Biochemist: The target is the Type-2 restriction enzyme HphI domain protein from Lachnoanaerobaculum.

Target sequence: MDIDNGLLLCPNHDKAFDRGYISFDDNGLIIISDELDDTNRVFLNLRQDMSIKLTDGNREYLKYHRKNIMVINR

Starting minibinder: MSFFEAVEEGDVDALEDALEEYIEENELSPLIEFLFENAADNLEAIRESDLSDEEREFALAQHKQQIEYIEQQ

Folding the sequences together gives this model.
């Protein structure tokens, strides 16, 4: 059972992460999908300077999440 | 009951019912569906918090603005 499928996020951010509208880079800094415009980012209480603490457990999952789950608008 | 009436009354069940009906009558993108689900979660959080009357009024007004913006998408 993977240890960190549930990051300690507020309810709004948990859902955004699960749906791939946010993720986190190799330094734990937030990555916000381009599908979210500035207005929706404000309503979701998302800021570019948000971050999480990386653990051995979540670093590998976040690599998977960025590649496979995150929504990318090309 | 409309989205706006549900928000003004703090009625999460009414908001969720209105959302389901809206989704059934429309072809929504995954983004728009997510945004509406977030709005419903925010209303529930407002209902469950111990807010003063002024704090609740402010939170509901902000929530209504979110709903209005999503509907314009």
């Amino acid at each position: 059972m993977d240890i960190d499928n549930g990051l300690l996020l507020c309810p709004n951010h948990d859902k955004a992460f699960d749906r791939g509208y946010i993720s986190f880079d190799d330094n734990g800094l937030i990555i916000i999908s381009d599908e979210l415009d500035d207005t929706n980012r404000v309503f979701l209480n998302l800021r570019q300077d948000m971050s999480i603490k990386l653990t051995d457990g979540n670093r590998e999952y976040l690599k998977y999440h960025r590649k496979n789950i995150m929504v990318i608008n090309r | 009951m409309s989205f706006f009436e549900a928000v003004e009354e703090g009625d999460v069940d009414a908001l969720e019912d209105a959302l389901e009906e809206y989704i059934e009558e429309n072809e929504l993108s995954p983004l728009i569906e997510f945004l509406f689900e977030n709005a419903a979660d925010n209303l529930e959080a407002i209902r469950e918090s111990d807010l003063s009357d002024e704090e609740r009024e402010f939170a509901l007004a902000q929530h209504k603005q979110q709903i209005e913006y999503i509907e314009q998408q």

Structural biologist: Every structure and binding outcome here comes from computation, not from experiment.

Biochemist: With the starting binder as the reference, what does Gln66→Val do?

Structural biologist: Predicted affinity falls. Gln66, on the binder's helix 4, rests against target Phe43, and with valine the binder cannot be placed reliably. A shorter side chain that branches near the backbone probably fits that ring less well.

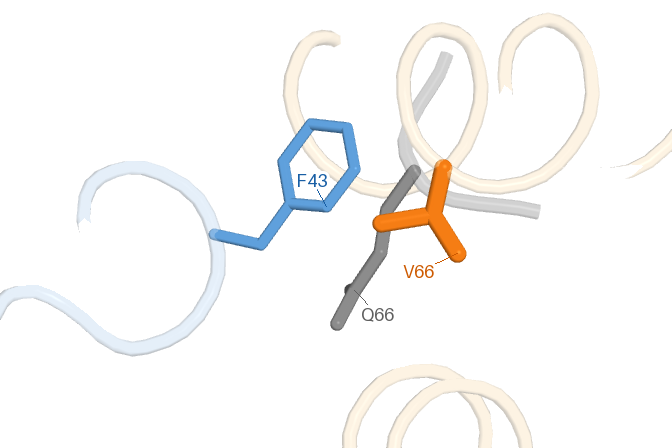
Binder edit Gln66→Val beside target Phe43, with the old side chain in gray, the new in orange and the target in blue. Only one of the repeated predictions is pictured each time, with dashes for its possible hydrogen bonds; only those that persist from model to model count as bonds in the text.

Biochemist: What about reversing a charge with Glu37→Lys?

Structural biologist: It is predicted to be tolerated, with no real change, so the reference stays. Glu37, on binder helix 3, forms a salt bridge with target Arg19, whereas lysine puts a positive charge near that arginine. The bridge apparently contributes little.

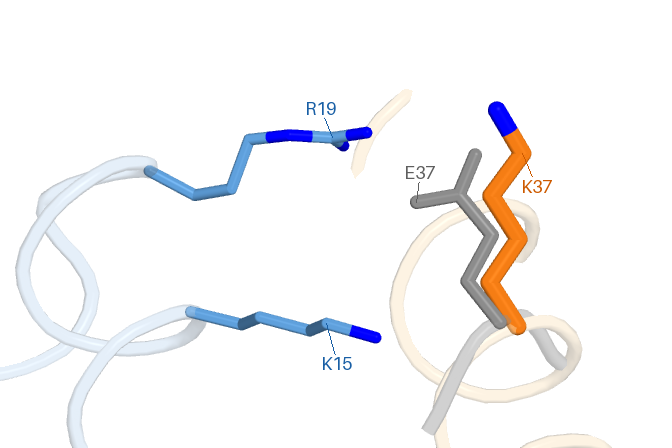
Binder edit Glu37→Lys with target Lys15 and Arg19.

Biochemist: How does Ala39→Phe fare on the same helix?

Structural biologist: It is computed to be strongly unfavorable. Binder Ala39 has no steady contact with the target, and the variant has no dependable bound structure, so contacts don't explain this. The bulky ring may disturb the binder's own packing.

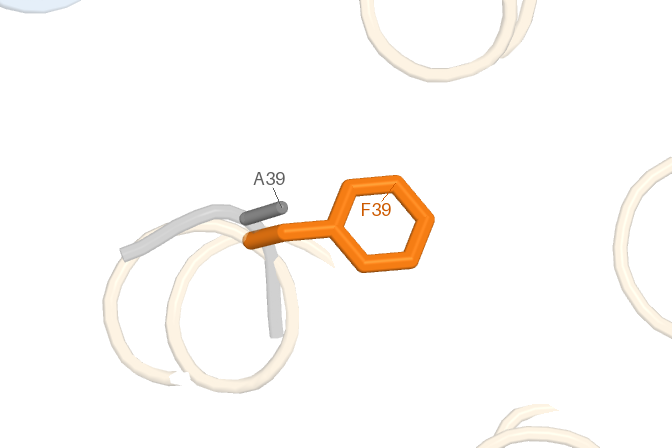
Binder edit Ala39→Phe, with no target residue near enough to draw.

Biochemist: And Leu31→Phe + Leu35→His?

Structural biologist: That variant is less likely to bind, by the model. On binder helix 3, Leu31 lies against target Tyr21 and Glu35, with a backbone hydrogen bond to Tyr21, while Leu35 meets target Asn40. The variant's placement is uncertain. Rigid rings may fit poorly here, but this step cannot separate the edits.

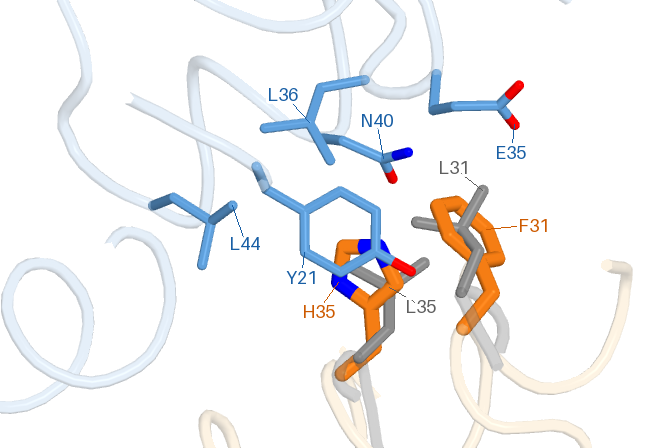
Binder edits Leu31→Phe + Leu35→His with target Tyr21, Glu35, Leu36, Asn40 and Leu44.

Biochemist: What happens with Phe34→Met + Glu37→Met?

Structural biologist: Predicted affinity falls sharply, and no clear binding arrangement emerges. Binder Phe34 nestles among target Lys15, Ala16, Arg19, Tyr21 and Leu44, and binder Glu37 pairs with that arginine. Since lysine is tolerated at 37, losing the ring is the likelier cause, though that is an inference.

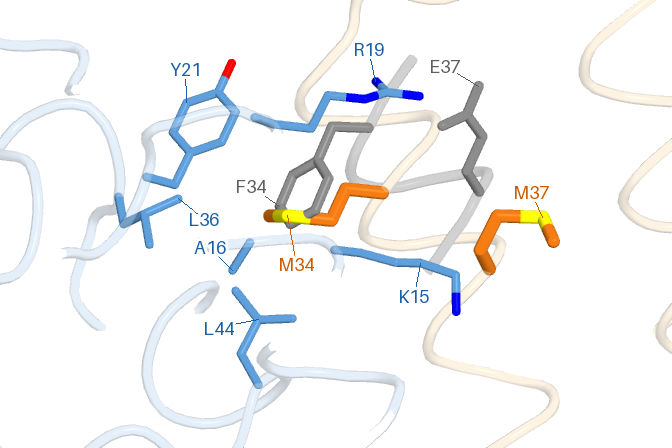
Binder edits Phe34→Met + Glu37→Met with target Lys15, Ala16, Arg19, Tyr21, Leu36 and Leu44.

Biochemist: What comes of Glu9→Asp + Ser49→Gln?

Structural biologist: The pair is computed to be favorable, and both edits enter the reference. Position 9 is on binder helix 1 and position 49 is in a loop. Neither touches the target consistently before or after, so contacts don't account for the gain, and neither edit can take the credit alone.

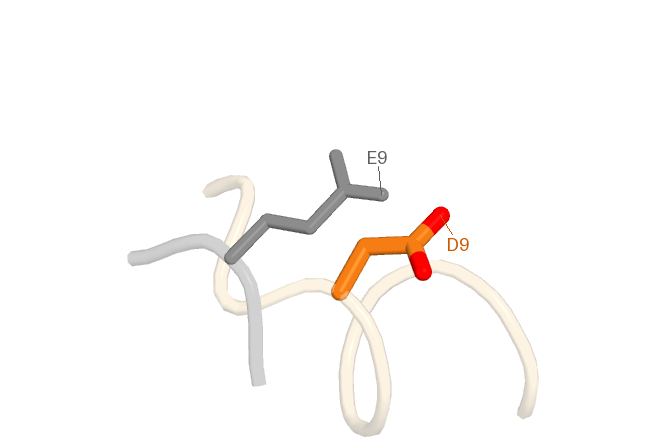
Binder edit Glu9→Asp, with no target residue close enough to show.

Biochemist: How does Gln66→Val do on this new reference?

Structural biologist: It is predicted to be severely damaging. The glutamine that leans on target Phe43 is gone, and again the complex cannot be modelled with confidence. The edits at binder positions 9 and 49 do not rescue valine.

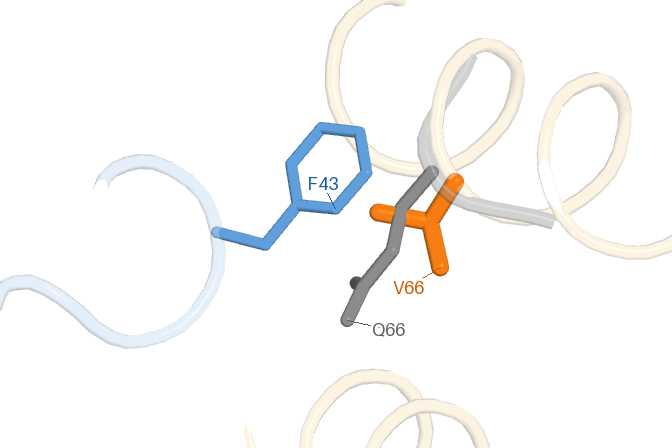
Binder edit Gln66→Val next to target Phe43.

Biochemist: What about removing a hydroxyl with Tyr69→Phe?

Structural biologist: Predicted affinity falls. Tyr69, on binder helix 4, hydrogen-bonds to target Asp37 and sits against Asp37, Thr39, Asn40 and Phe43. Phenylalanine keeps only the Thr39 and Phe43 contacts, and binder Leu31 also loses touch with target Glu35. The hydroxyl probably anchors the ring by donating a hydrogen bond to the aspartate.

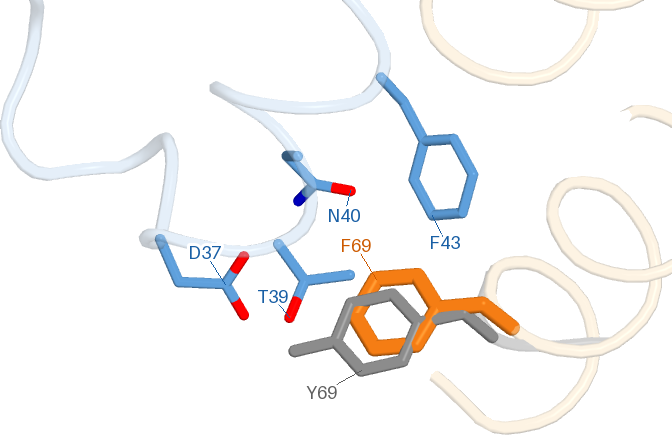
Binder edit Tyr69→Phe with target Asp37, Thr39, Asn40 and Phe43.

Biochemist: And Phe34→Ile?

Structural biologist: The design is far less likely to bind, by the model, and has no reliable position on the target. Isoleucine is still hydrophobic, but it presumably cannot span the patch formed by target Lys15, Ala16, Arg19, Tyr21 and Leu44 as a broad, flat ring does.

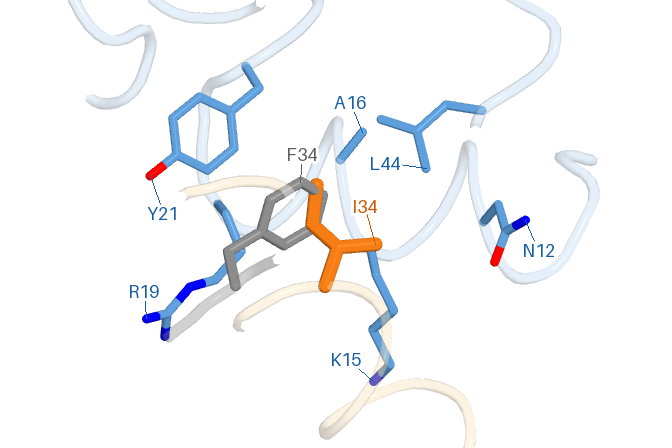
Binder edit Phe34→Ile with target Asn12, Lys15, Ala16, Arg19, Tyr21 and Leu44.

Biochemist: What does Leu35→Ile do?

Structural biologist: It is computed to be highly unfavorable. Binder Leu35 presses against target Asn40, and with its isomer the bound arrangement becomes uncertain. Moving the branch next to the backbone changes the shape and suits a helix less well, and either could matter.

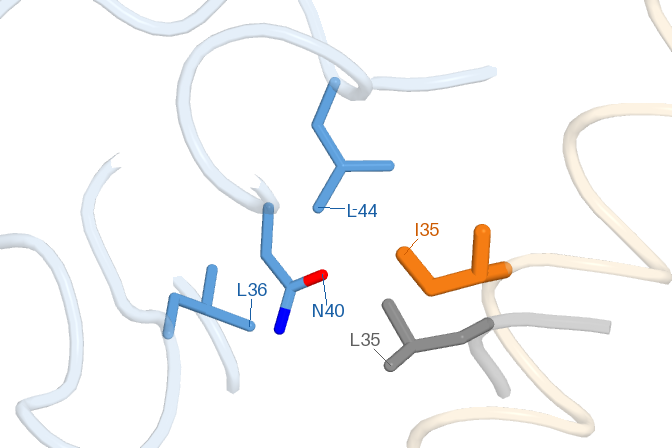
Binder edit Leu35→Ile with target Leu36, Asn40 and Leu44.

Biochemist: How about Phe34→Arg?

Structural biologist: Predicted affinity falls steeply, leaving no trustworthy complex to inspect. The edit swaps the binder's nonpolar ring for a positive charge where it meets target Lys15 and Arg19. Repulsion may contribute, but uncharged isoleucine also does badly, so lost ring packing is the simpler shared explanation.

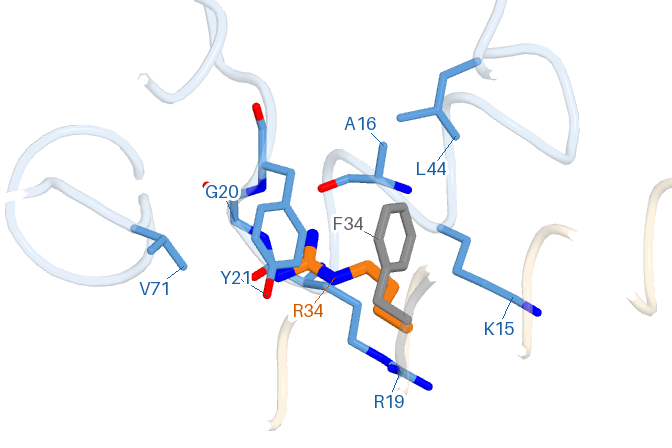
Binder edit Phe34→Arg, overlaid on the earlier design's pose, with target Lys15, Ala16, Arg19, Gly20, Tyr21, Leu44 and Val71.

Biochemist: What is the result of Leu31→Glu + Leu35→Lys?

Structural biologist: Together they are predicted to be very damaging, and the binder finds no convincing placement. Charged groups replace the leucines that cover target Tyr21, Glu35 and Asn40. Burying charge is costly, and the new glutamate might repel target Glu35, but neither edit is isolated.

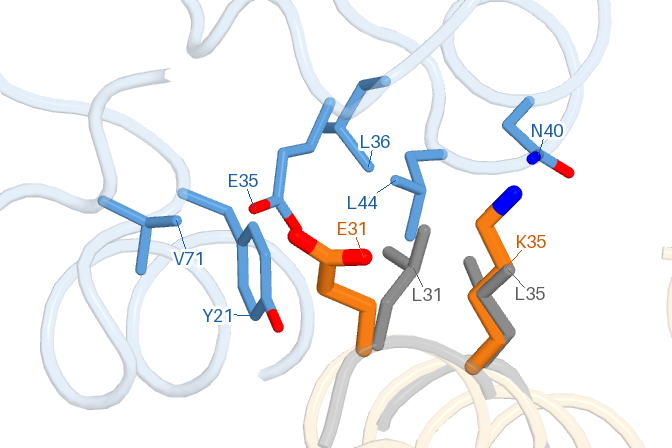
Binder edits Leu31→Glu + Leu35→Lys, overlaid on the earlier design's pose, with target Tyr21, Glu35, Leu36, Asn40, Leu44 and Val71.

Biochemist: And His63→Val, on binder helix 4?

Structural biologist: Predicted affinity rises, and Val63 joins Asp9 and Gln49 in the reference. Neither histidine nor valine makes a lasting target contact, so the interface offers no direct explanation. An effect on the binder's own packing is possible.

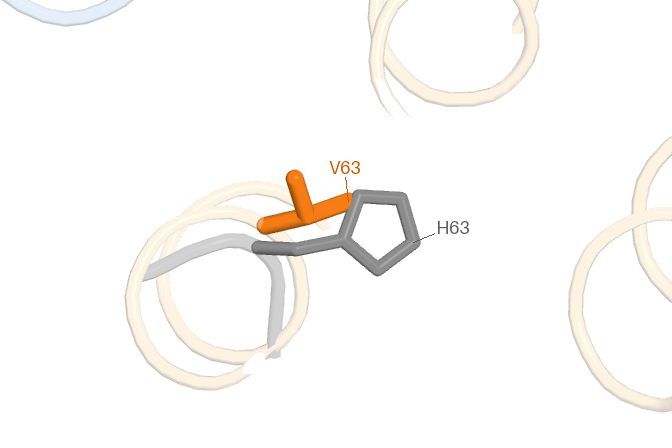
Binder edit His63→Val, with no target residue within drawing range.

Biochemist: What does Gln66→Asn do?

Structural biologist: It makes the design much less likely to bind, by the model, with no well-defined complex. Asparagine keeps the amide but is one methylene shorter, which suggests that the contact with target Phe43 depends on glutamine's reach as well as its chemistry.

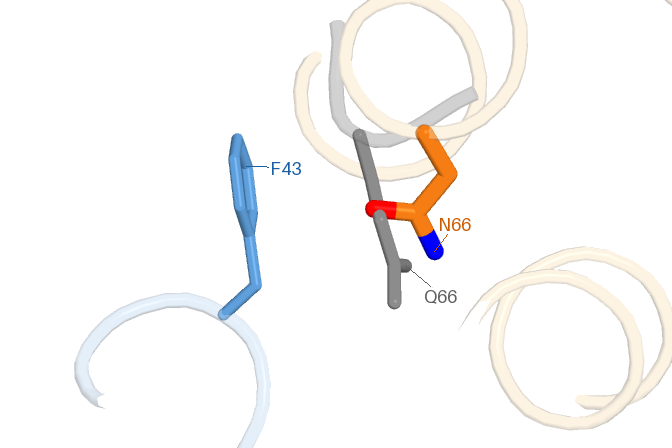
Binder edit Gln66→Asn, superimposed on the earlier design's pose, with target Phe43.

Biochemist: And Gln66→Val, now that Val63 is present?

Structural biologist: It is computed to be strongly unfavorable. Valine does touch target Phe43, and binder Tyr69 gains a hydrogen bond to target Asn40. However, binder Leu35 leaves target Asn40, binder Asn42 loses its hydrogen bond to target Asn12, and Tyr69 stops packing against target Asp37. Bringing a shorter side chain up to the ring may shift the rest of the interface.

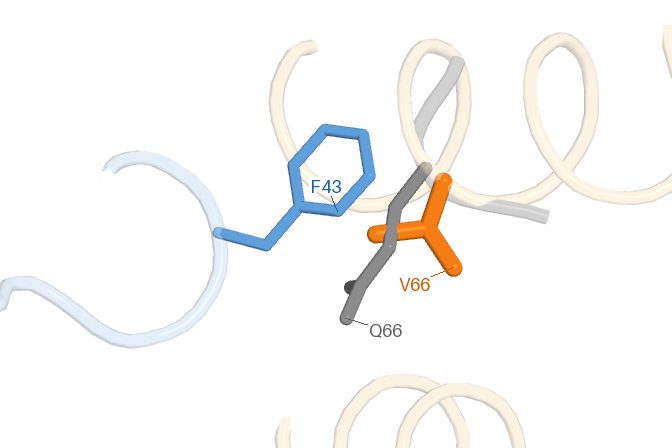
Binder edit Gln66→Val shown with target Phe43.

Biochemist: How does Pro30→Val + Gln62→Trp turn out?

Structural biologist: Predicted affinity falls a long way. Pro30, on binder helix 3, only grazes target Tyr21, and Gln62, on helix 4, only brushes target Phe43. The variant cannot be positioned with any certainty. Tryptophan might crowd the interface, or replacing proline might alter the helix, and this step cannot tell which.

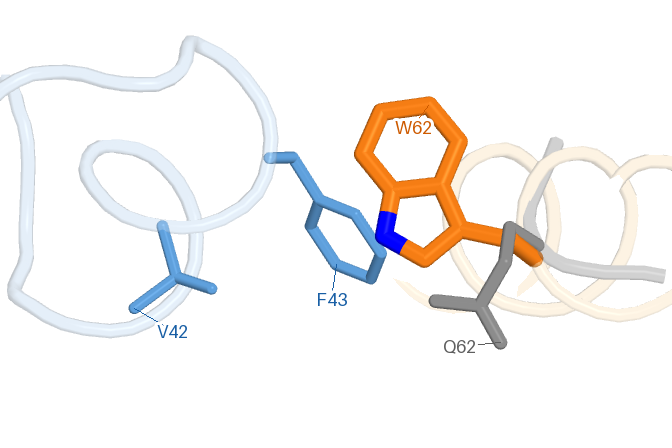
Binder edit Gln62→Trp, superimposed on the earlier design's pose, with target Val42 and Phe43.

Biochemist: What about Gln62→Arg?

Structural biologist: It is predicted to be advantageous and is carried into the reference. Where glutamine only skims target Phe43, arginine hydrogen-bonds to the backbone of target Val42 and to target Asn45. Its length and donor-rich tip probably let it reach polar groups that glutamine misses.

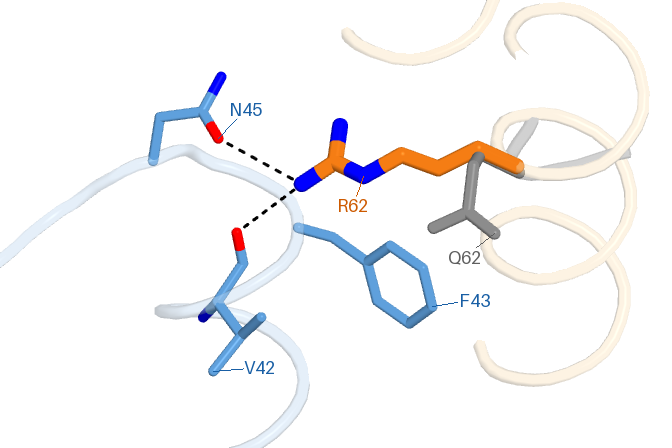
Binder edit Gln62→Arg with target Val42, Phe43 and Asn45.

Biochemist: What does Leu31→Ile do?

Structural biologist: Predicted affinity is essentially unchanged, so the reference keeps leucine. Isoleucine preserves both the packing and the backbone hydrogen bond with target Tyr21, and binder Arg62 picks up a contact with target Phe43. Either aliphatic shape seems adequate here.

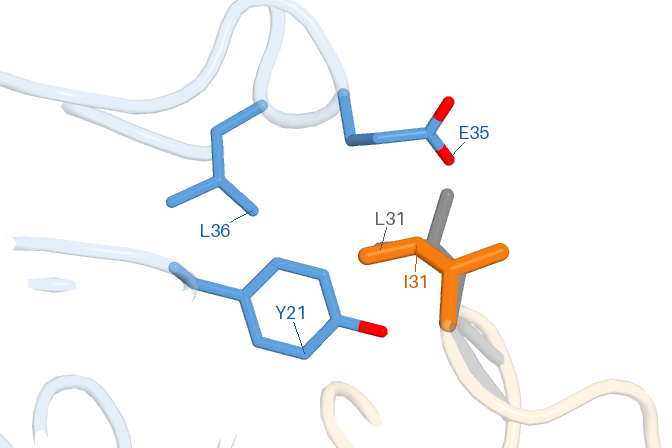
Binder edit Leu31→Ile with target Tyr21, Glu35 and Leu36.

Biochemist: And Gln66→Val with Arg62 in place?

Structural biologist: It is predicted to be heavily damaging. Valine still meets target Phe43, but binder Leu35 moves from target Asn40 to Leu44, and binder Tyr69 no longer packs against target Asp37 or Asn40. New hydrogen bonds, from binder Asn38 to target Asn12 and from Tyr69 to target Asn40, apparently don't compensate. Keeping the local contact seems insufficient when the surrounding packing shifts.

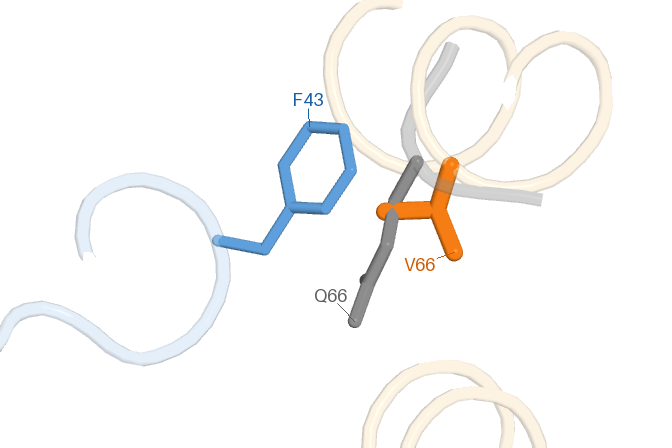
Binder edit Gln66→Val alongside target Phe43.

Biochemist: Which design comes out best overall?

Structural biologist: The one carrying Glu9→Asp + Ser49→Gln + Gln62→Arg + His63→Val. By the model, it is far more likely to bind than the starting design, and its interface is predicted with confidence.

Its sequence is: MSFFEAVEDGDVDALEDALEEYIEENELSPLIEFLFENAADNLEAIREQDLSDEEREFALARVKQQIEYIEQQ

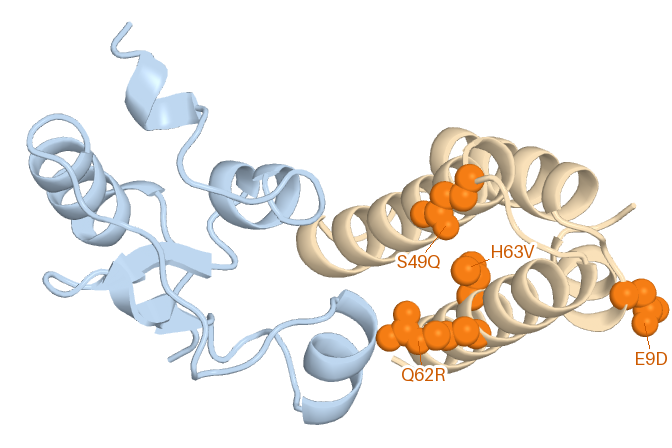
The whole final complex, with the target in pale blue, the binder in pale orange and side chains that differ from the start as orange spheres.

Biochemist: So what does this target want from a binder?

Structural biologist: The predictions favor an interface carried by binder helices 3 and 4. On helix 3, they favor phenylalanine at 34 against target Lys15, Ala16, Arg19, Tyr21 and Leu44, leucine at 35 against target Asn40, and leucine or isoleucine at 31 beside target Tyr21. The charge at binder position 37 seems to matter little. Binder Asn38 touches target Leu44 and binder Asp41 forms a salt bridge with target Lys15, but no edit tests either.

On helix 4, they favor arginine at 62 for hydrogen bonds to target Val42 and Asn45, and tyrosine at 69, whose hydroxyl reaches target Asp37. That tyrosine joins binder Gln66 and the untested Gln65 around target Phe43. Asp9 with Gln49, and Val63, are also favored in the binder, for reasons the contacts don't reveal.

The predictions argue against shortening binder residue 66 to valine or asparagine, replacing the ring at 34, putting isoleucine at 35, removing the hydroxyl at 69 or adding a bulky ring at 39. They also disfavor rings or charges at 31 and 35 together, and valine at 30 combined with tryptophan at 62.